# Editing a nanobody against the protease inhibitor Inh

The target was the protease inhibitor Inh from Rhodobacterales.

Target sequence: MLRRLIATIMLAGFAAPSMAQNFTTADEVRPILDATKGSWVAVREYEGKDLLYFTHLLAWRCGLEQILYSLNGDSEARFDAEPCYEDEPQPNAIKVDDKLPYVAFDLKSIDVVSVRLVYDDGTEATTSYERAQIMTQ

Starting nanobody, numbered sequentially along the chain: EVQLVESGGGLVQPGGSLTLSCAASGFTSSNYAMAWYRQAPGKKRELVAGVNPNGFTNYMDSVKGRFTISRDNAKNSVYLQMNSLRAEDTAVYYCAAIGLGASPGLYWGQGTLVTVSS

Folding the sequences together gives this model.
Amino acid sequence: MLRRLIATIMLAGFAAPSMAQNFTTADEVRPILDATKGSWVAVREYEGKDLLYFTHLLAWRCGLEQILYSLNGDSEARFDAEPCYEDEPQPNAIKVDDKLPYVAFDLKSIDVVSVRLVYDDGTEATTSYERAQIMTQ
Amino acid sequence: EVQLVESGGGLVQPGGSLTLSCAASGFTSSNYAMAWYRQAPGKKRELVAGVNPNGFTNYMDSVKGRFTISRDNAKNSVYLQMNSLRAEDTAVYYCAAIGLGASPGLYWGQGTLVTVSS
Repeated sequence: MLRRLIATIMLAGFAAPSMAQNFTTADEVRPILDATKGSWVAVREYEGKDLLYFTHLLAWRCGLEQILYSLNGDSEARFDAEPCYEDEPQPNAIKVDDKLPYVAFDLKSIDVVSVRLVYDDGTEATTSYERAQIMTQ
Repeated sequence: EVQLVESGGGLVQPGGSLTLSCAASGFTSSNYAMAWYRQAPGKKRELVAGVNPNGFTNYMDSVKGRFTISRDNAKNSVYLQMNSLRAEDTAVYYCAAIGLGASPGLYWGQGTLVTVSS
């Protein structure tokens, strides 16, 4: 009468469920965007323009209500983000159908960018950048 | 494939110091932010510190002035220098790599335990 309890593997049961996140809530995306504050936006000089890219924020947009920005201390504008696809398997997918992941400005006109995020739960986060900190090729 | 290997955890007295290390492989360092998170028993995993490829850093308020994150892009490594340790710093510490731009990725190490006890 030798009934061994194979109760040795207690590790596997606790860790697995968290890997299936869709990142559609403020609580899910806030830690990611807090860790990546240096990279919320990027500036590219292209075809005689300054392009301000929001691609990183778009990749996590399903936990955001608004993305607001200002240039050079000017008044704030809302970035017109591609919508969250809540009913799809990849809700944060970037399709670029009608809405571009960037806004265009006059060449070398961007000196300072301030970004304000409004999360789905109403909390906010802000970061500011000098041009040189966010230039990309 | 992305791999993260942590080291440097252990038991330390209050006021002591530890250095955590994370060796990363399988990605181009300019495409990833690196971060340390921690999780105490019964609590949510929380950001401790993050560093972008360009050296831009961010810290939680309770560790500012005590903890320093750094990265060595040539070695694909990230470090957390922890000074003036307190009992509330007791947690499992996780290294993370976070993909930047259009190709989001989130990768975790297995964690290293830090215990601060009298």

All structures and binding effects described here were computed, and none was measured at the bench.

## G101L and P104W

Both edits fell in the binder's CDR3, where G101 grazed target T55 and H56, and P104 rested on target A59. The variant was a poorer predicted binder than its parent, the starting design. The pose shifted, with L101 skimming target T55 and W104 lying against A59 and W60. The added bulk may have displaced the loop, though neither edit was tested alone.

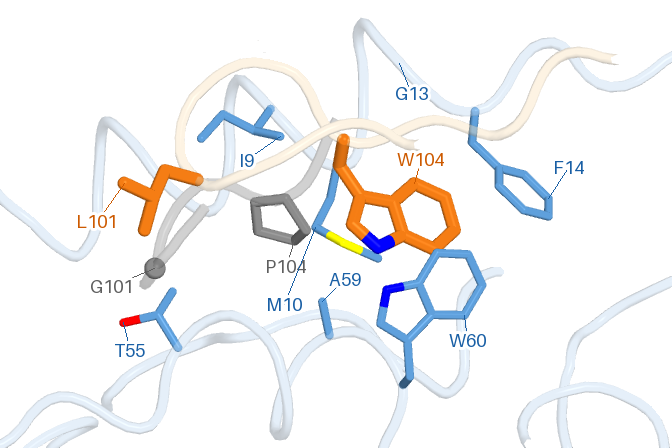
G101L and P104W near target T55, A59 and W60, with old side chains in gray, new ones in orange and target residues in blue. These views use one predicted model apiece and draw its polar contacts as dashes; the text counts only contacts that most of the models share.

## N58K

N58, in CDR2, hydrogen-bonded to the backbone of target D34. With lysine there, predicted affinity decreased sharply. No reliable pose emerged. Lysine is longer and charged, and probably could not reproduce the short amide's bond.

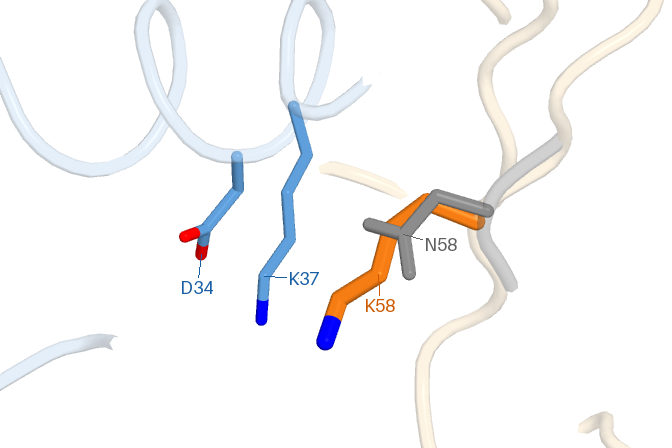
N58K beside target D34 and K37.

## L100N

This edit put an amide in place of a CDR3 leucine that sat against target T36 and S39. The predicted effect was negative, and the binder's placement became uncertain. Although both target residues carry hydroxyls, the patch seemed to prefer nonpolar packing.

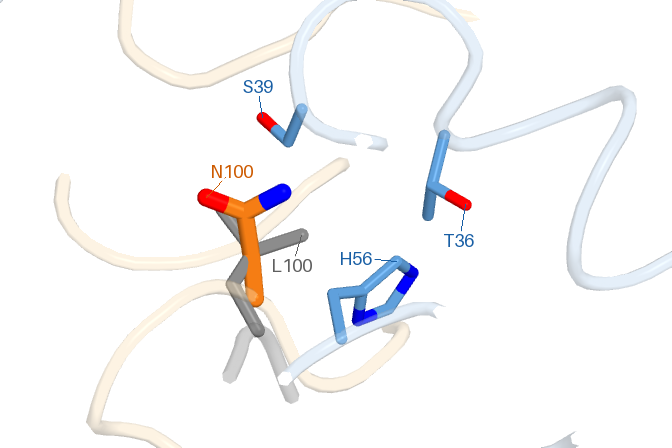
L100N overlaid on the parent's pose, with target T36, S39 and H56.

## F56L

F56 of CDR2 covered target G38. Leucine was predicted to be deleterious here, and the complex could not be modelled with confidence. Glycine leaves the backbone exposed, which a flat ring may cover better than a branched side chain.

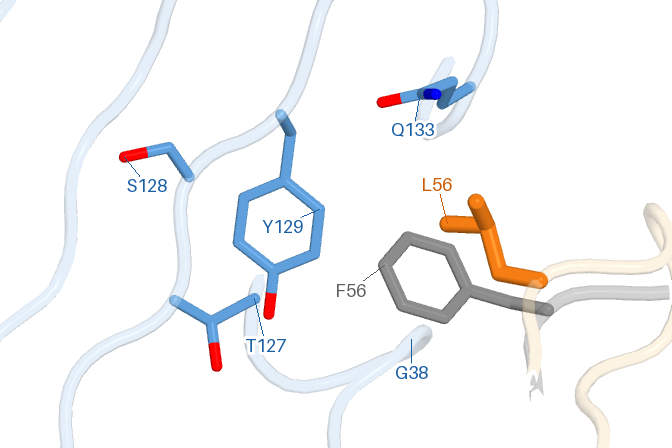
F56L with target G38, Y129 and Q133.

## A35P and A102S

The binder's A35, in CDR1, only brushed the target's A35, while A102 in CDR3 just reached target T55. Together the edits were predicted to be beneficial, and this variant became the parent. In a shifted pose, P35 packed against target A35, and S102 lightly touched target T55 and I94. Proline's compact ring may have closed a small gap, but the two contributions could not be separated.

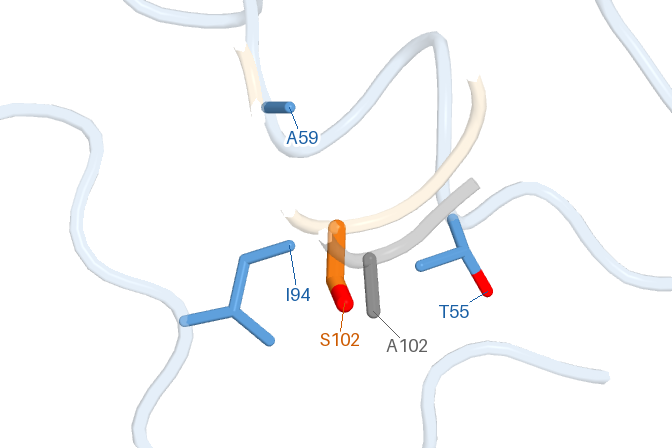
A102S near target T55, A59 and I94.

## L106T

L106, in CDR3, leaned on target F23 and I32. Predicted affinity decreased with threonine. The pose moved, and T106 hydrogen-bonded to target H56 instead. That bond apparently did not repay the loss of hydrophobic packing.

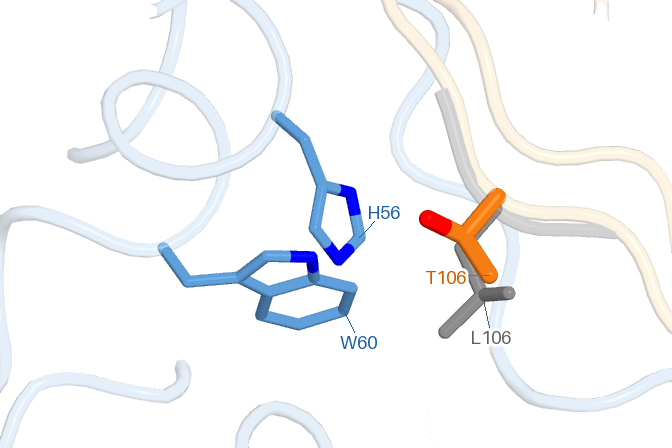
L106T with target H56 and W60, the parent overlaid on the variant's pose.

## I98L

I98 of CDR3, nestled against target I32 and T36, was swapped for its isomer. The edit was predicted to be severely damaging and left no dependable pose. Since both residues are similarly hydrophobic, shape was the likely issue: isoleucine branches closer to the backbone.

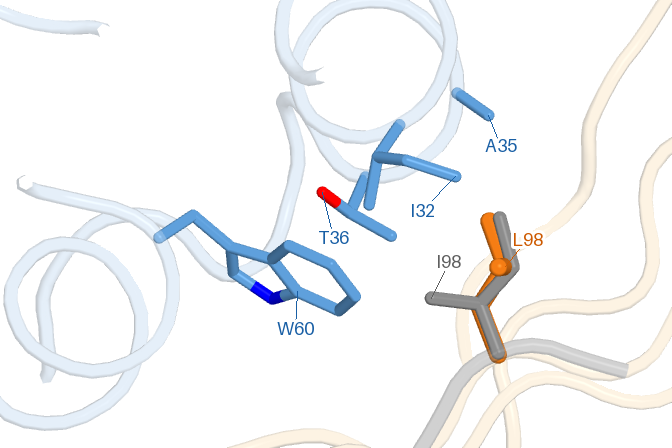
I98L overlaid on the parent's pose, with target I32, T36 and W60.

## L106Q

Glutamine replaced the CDR3 leucine lying on target F23 and I32. This made a much poorer predicted binder, whose position on the target was unresolved. As with threonine, a polar group probably suited these greasy neighbors badly.

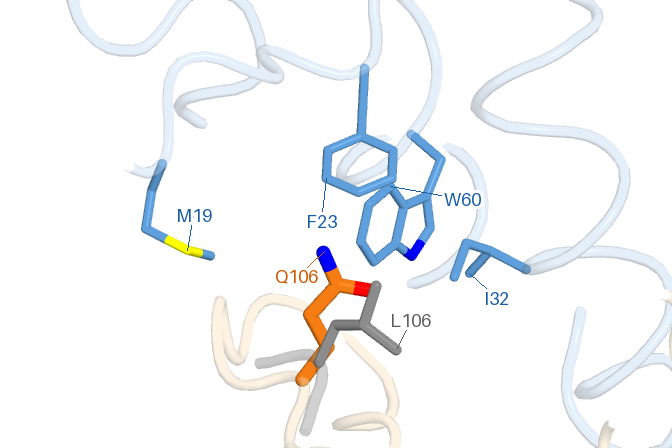
L106Q among target F23, I32 and W60.

## P35L

The recently introduced CDR1 proline, which sat against target A35, became leucine. The predicted effect was strongly negative, with no trustworthy binding mode. Alanine and proline had both been accommodated, so leucine may have been too large for the space.

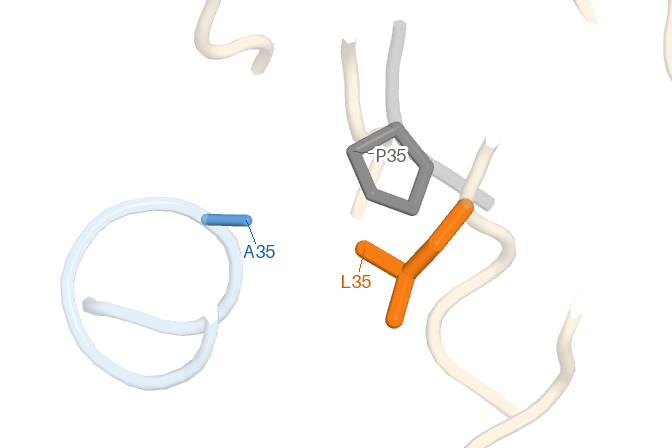
The binder's P35L opposite target A35.

## N52V

In the parent, N52 of CDR2 lay against target G38, without the hydrogen bonds it had made to G38 and S39 in the starting design. Predicted affinity increased with valine, and the edit was carried forward. The pose adjusted, and V52 packed against both T36 and G38 of the target. An amide lacking a target partner had plausibly given way to a better match for threonine's methyl group.

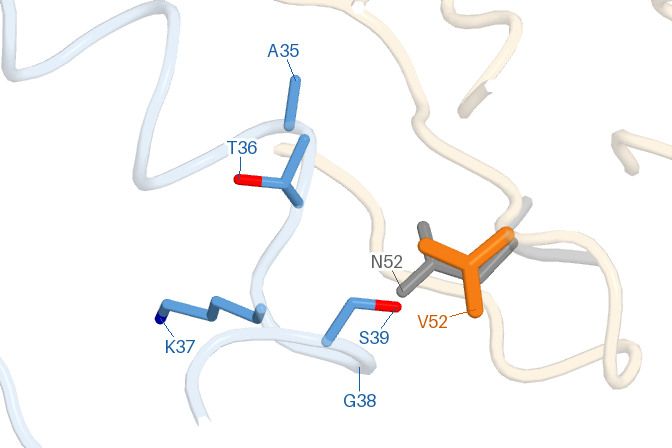
N52V along the target stretch from A35 to S39.

## V52A

Alanine shortened that same CDR2 side chain, which spanned target T36 and G38. The result was a poorer predicted binder. A52 kept only a glancing contact with target S39, suggesting that valine's reach mattered as well as its nonpolar character.

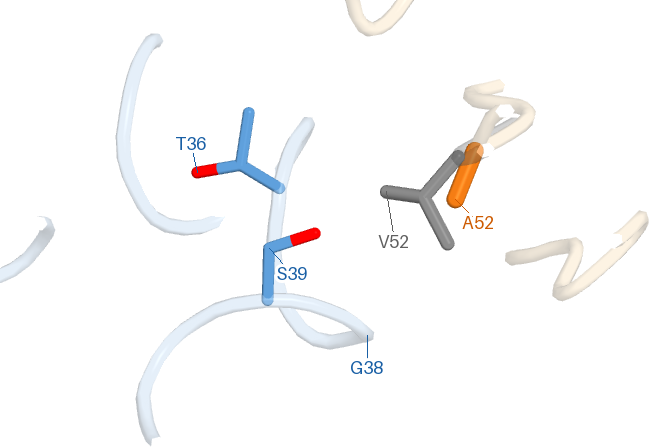
V52A with target T36, G38 and S39.

## G99P

G99, in CDR3, scarcely met target H56. Proline was predicted to be advantageous, making this variant the new parent. P99 itself only grazed target H56 and W60. Elsewhere, binder P104 gained packing against target F23 and N92, while framework Y37 lost its packing against target P31. Proline restricts the backbone, so the gain may have come from shaping the loop.

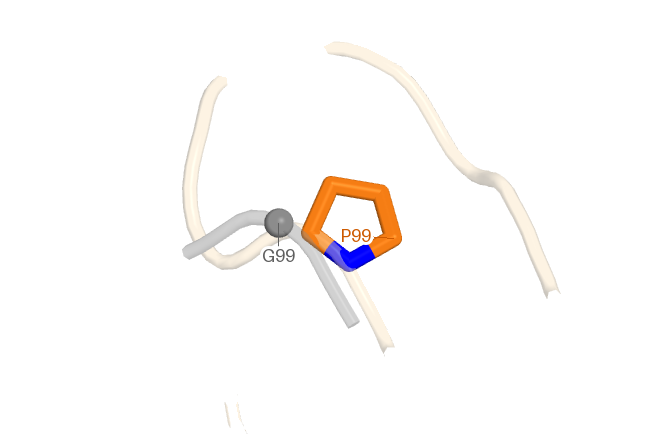
G99P, with no target residue close enough to be drawn.

## F56N

By now the CDR2 ring at position 56 contacted target K37, G38 and Y129. Replacing it with asparagine had a negative predicted effect. N56 stayed against target G38 and hydrogen-bonded to the backbones of G38 and Q133, and binder V52 picked up target S39. Those additions seemingly fell short of the ring's broad contact, in keeping with the leucine result.

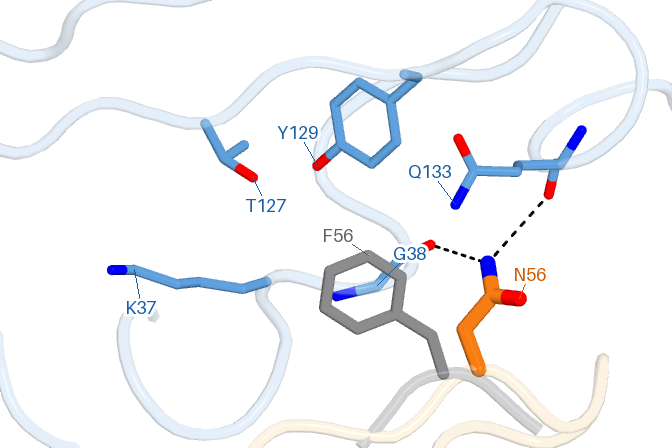
F56N near target K37, G38, Y129 and Q133.

## G50M and P104Y

G50 in CDR2 hardly touched target A35, whereas P104 in CDR3 was tucked against target F23, W60 and N92. Predicted affinity decreased for the pair. The binder adopted a different pose, with M50 on target A35 and T36, and Y104 on target Y53, T55, V96 and P101. Either larger side chain could have been incompatible with the parent's fit.

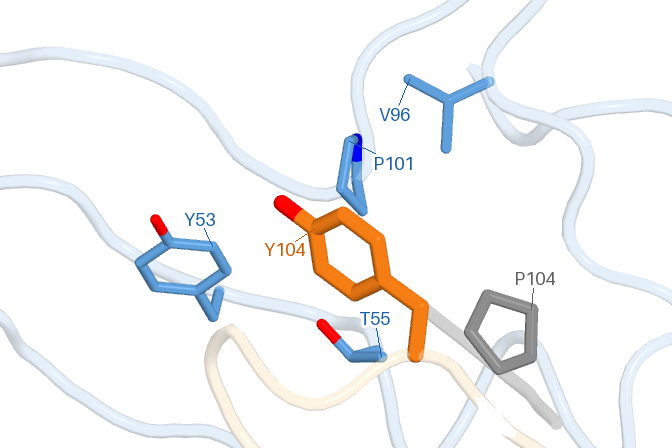
P104Y with target Y53, T55, V96 and P101, the parent overlaid on the variant's pose.

## S102T

S102 of CDR3 made faint contact with target T55, A59 and I94. Threonine was predicted to be roughly neutral, and the parent kept its serine. T102 did pack against target I94, but that contact brought no clear benefit, perhaps because the position was peripheral.

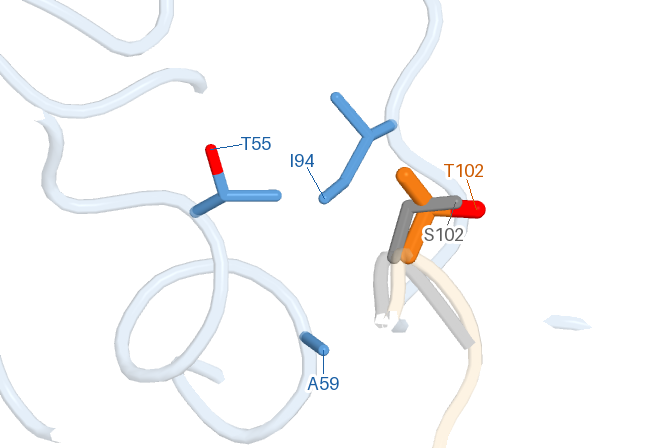
S102T beside target T55, A59 and I94.

## I98R and S102E

Two charges entered CDR3, where I98 fitted against target I32, T36 and W60, and S102 skimmed target T55, A59 and I94. The combination was predicted to be highly deleterious, and the binder could not be placed reliably. Arginine in a largely hydrophobic site was the likelier cause, given the sensitivity to I98L, but glutamate may also have contributed.

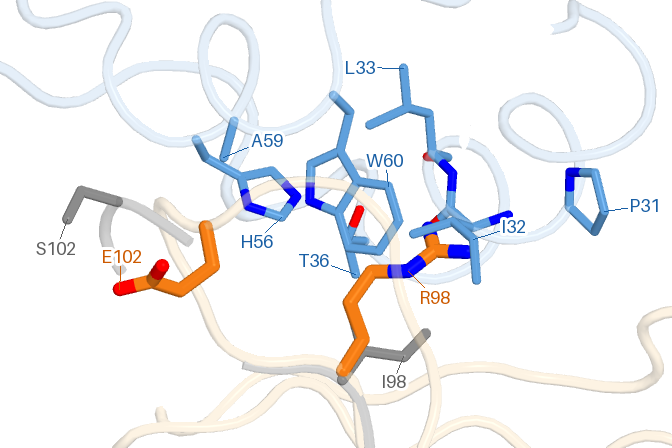
I98R and S102E overlaid on the parent's pose, with target I32, T36, A59 and W60.

## L100G

This edit removed the CDR3 side chain that bridged target T36, S39 and H56. Predicted affinity decreased steeply. The pose shifted, and G100 held no consistent contact with the target. Lost packing, as suspected for asparagine, was probably compounded by a more flexible loop.

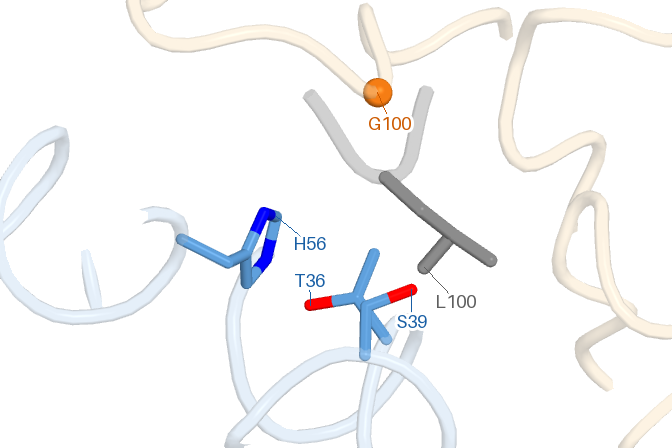
L100G with target T36, S39 and H56.

## The final design: A35P, N52V, G99P and A102S

The best design carried these four edits. It was a far better predicted binder than the starting nanobody, with a confidently modelled interface.

Final sequence: EVQLVESGGGLVQPGGSLTLSCAASGFTSSNYAMPWYRQAPGKKRELVAGVVPNGFTNYMDSVKGRFTISRDNAKNSVYLQMNSLRAEDTAVYYCAAIPLGSSPGLYWGQGTLVTVSS

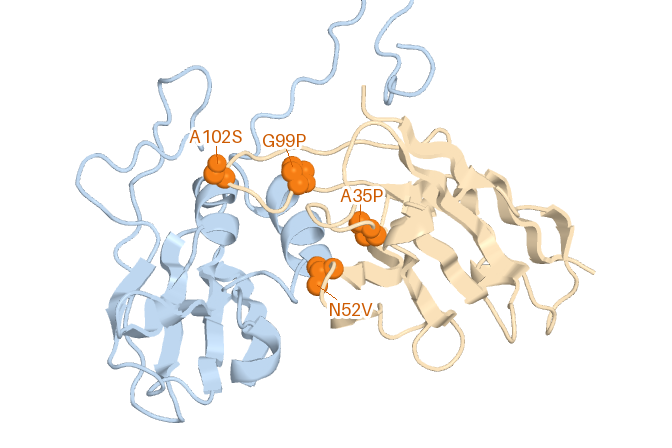
The whole final complex, with the target in pale blue, the binder in pale orange and side chains that differ from the start as orange spheres.

## What this target wants from a binder

The predictions favored a closely fitted, hydrophobic CDR3. That meant isoleucine at 98 against target I32, T36 and W60, leucine at 100 against target T36, S39 and H56, and leucine at 106 against target F23 and I32. Proline at 99 appeared to support this arrangement, with P104 meeting target F23, W60 and N92. Position 102 accepted serine or threonine.

In CDR2, the models preferred valine at 52 for target T36 and G38, an aromatic ring at 56 for target K37, G38 and Y129, and asparagine at 58 for the backbone of target D34. In CDR1, a compact residue at 35 suited target A35. Binder Y37 and N54 hydrogen-bonded to the backbones of target P31 and Q133, respectively, and binder L47 lay on target D34 and A35, although no edit tested these three.

The predictions argued against polar residues at binder positions 100 and 106, trimming 52 or 100, removing the ring at 56, lysine at 58, and leucine at 35 or 98. Large aromatics at 104 and charges at 98 and 102 were also disfavored, but only in paired edits. Above all, they favored keeping well-shaped nonpolar packing, even where giving it up offered a new hydrogen bond.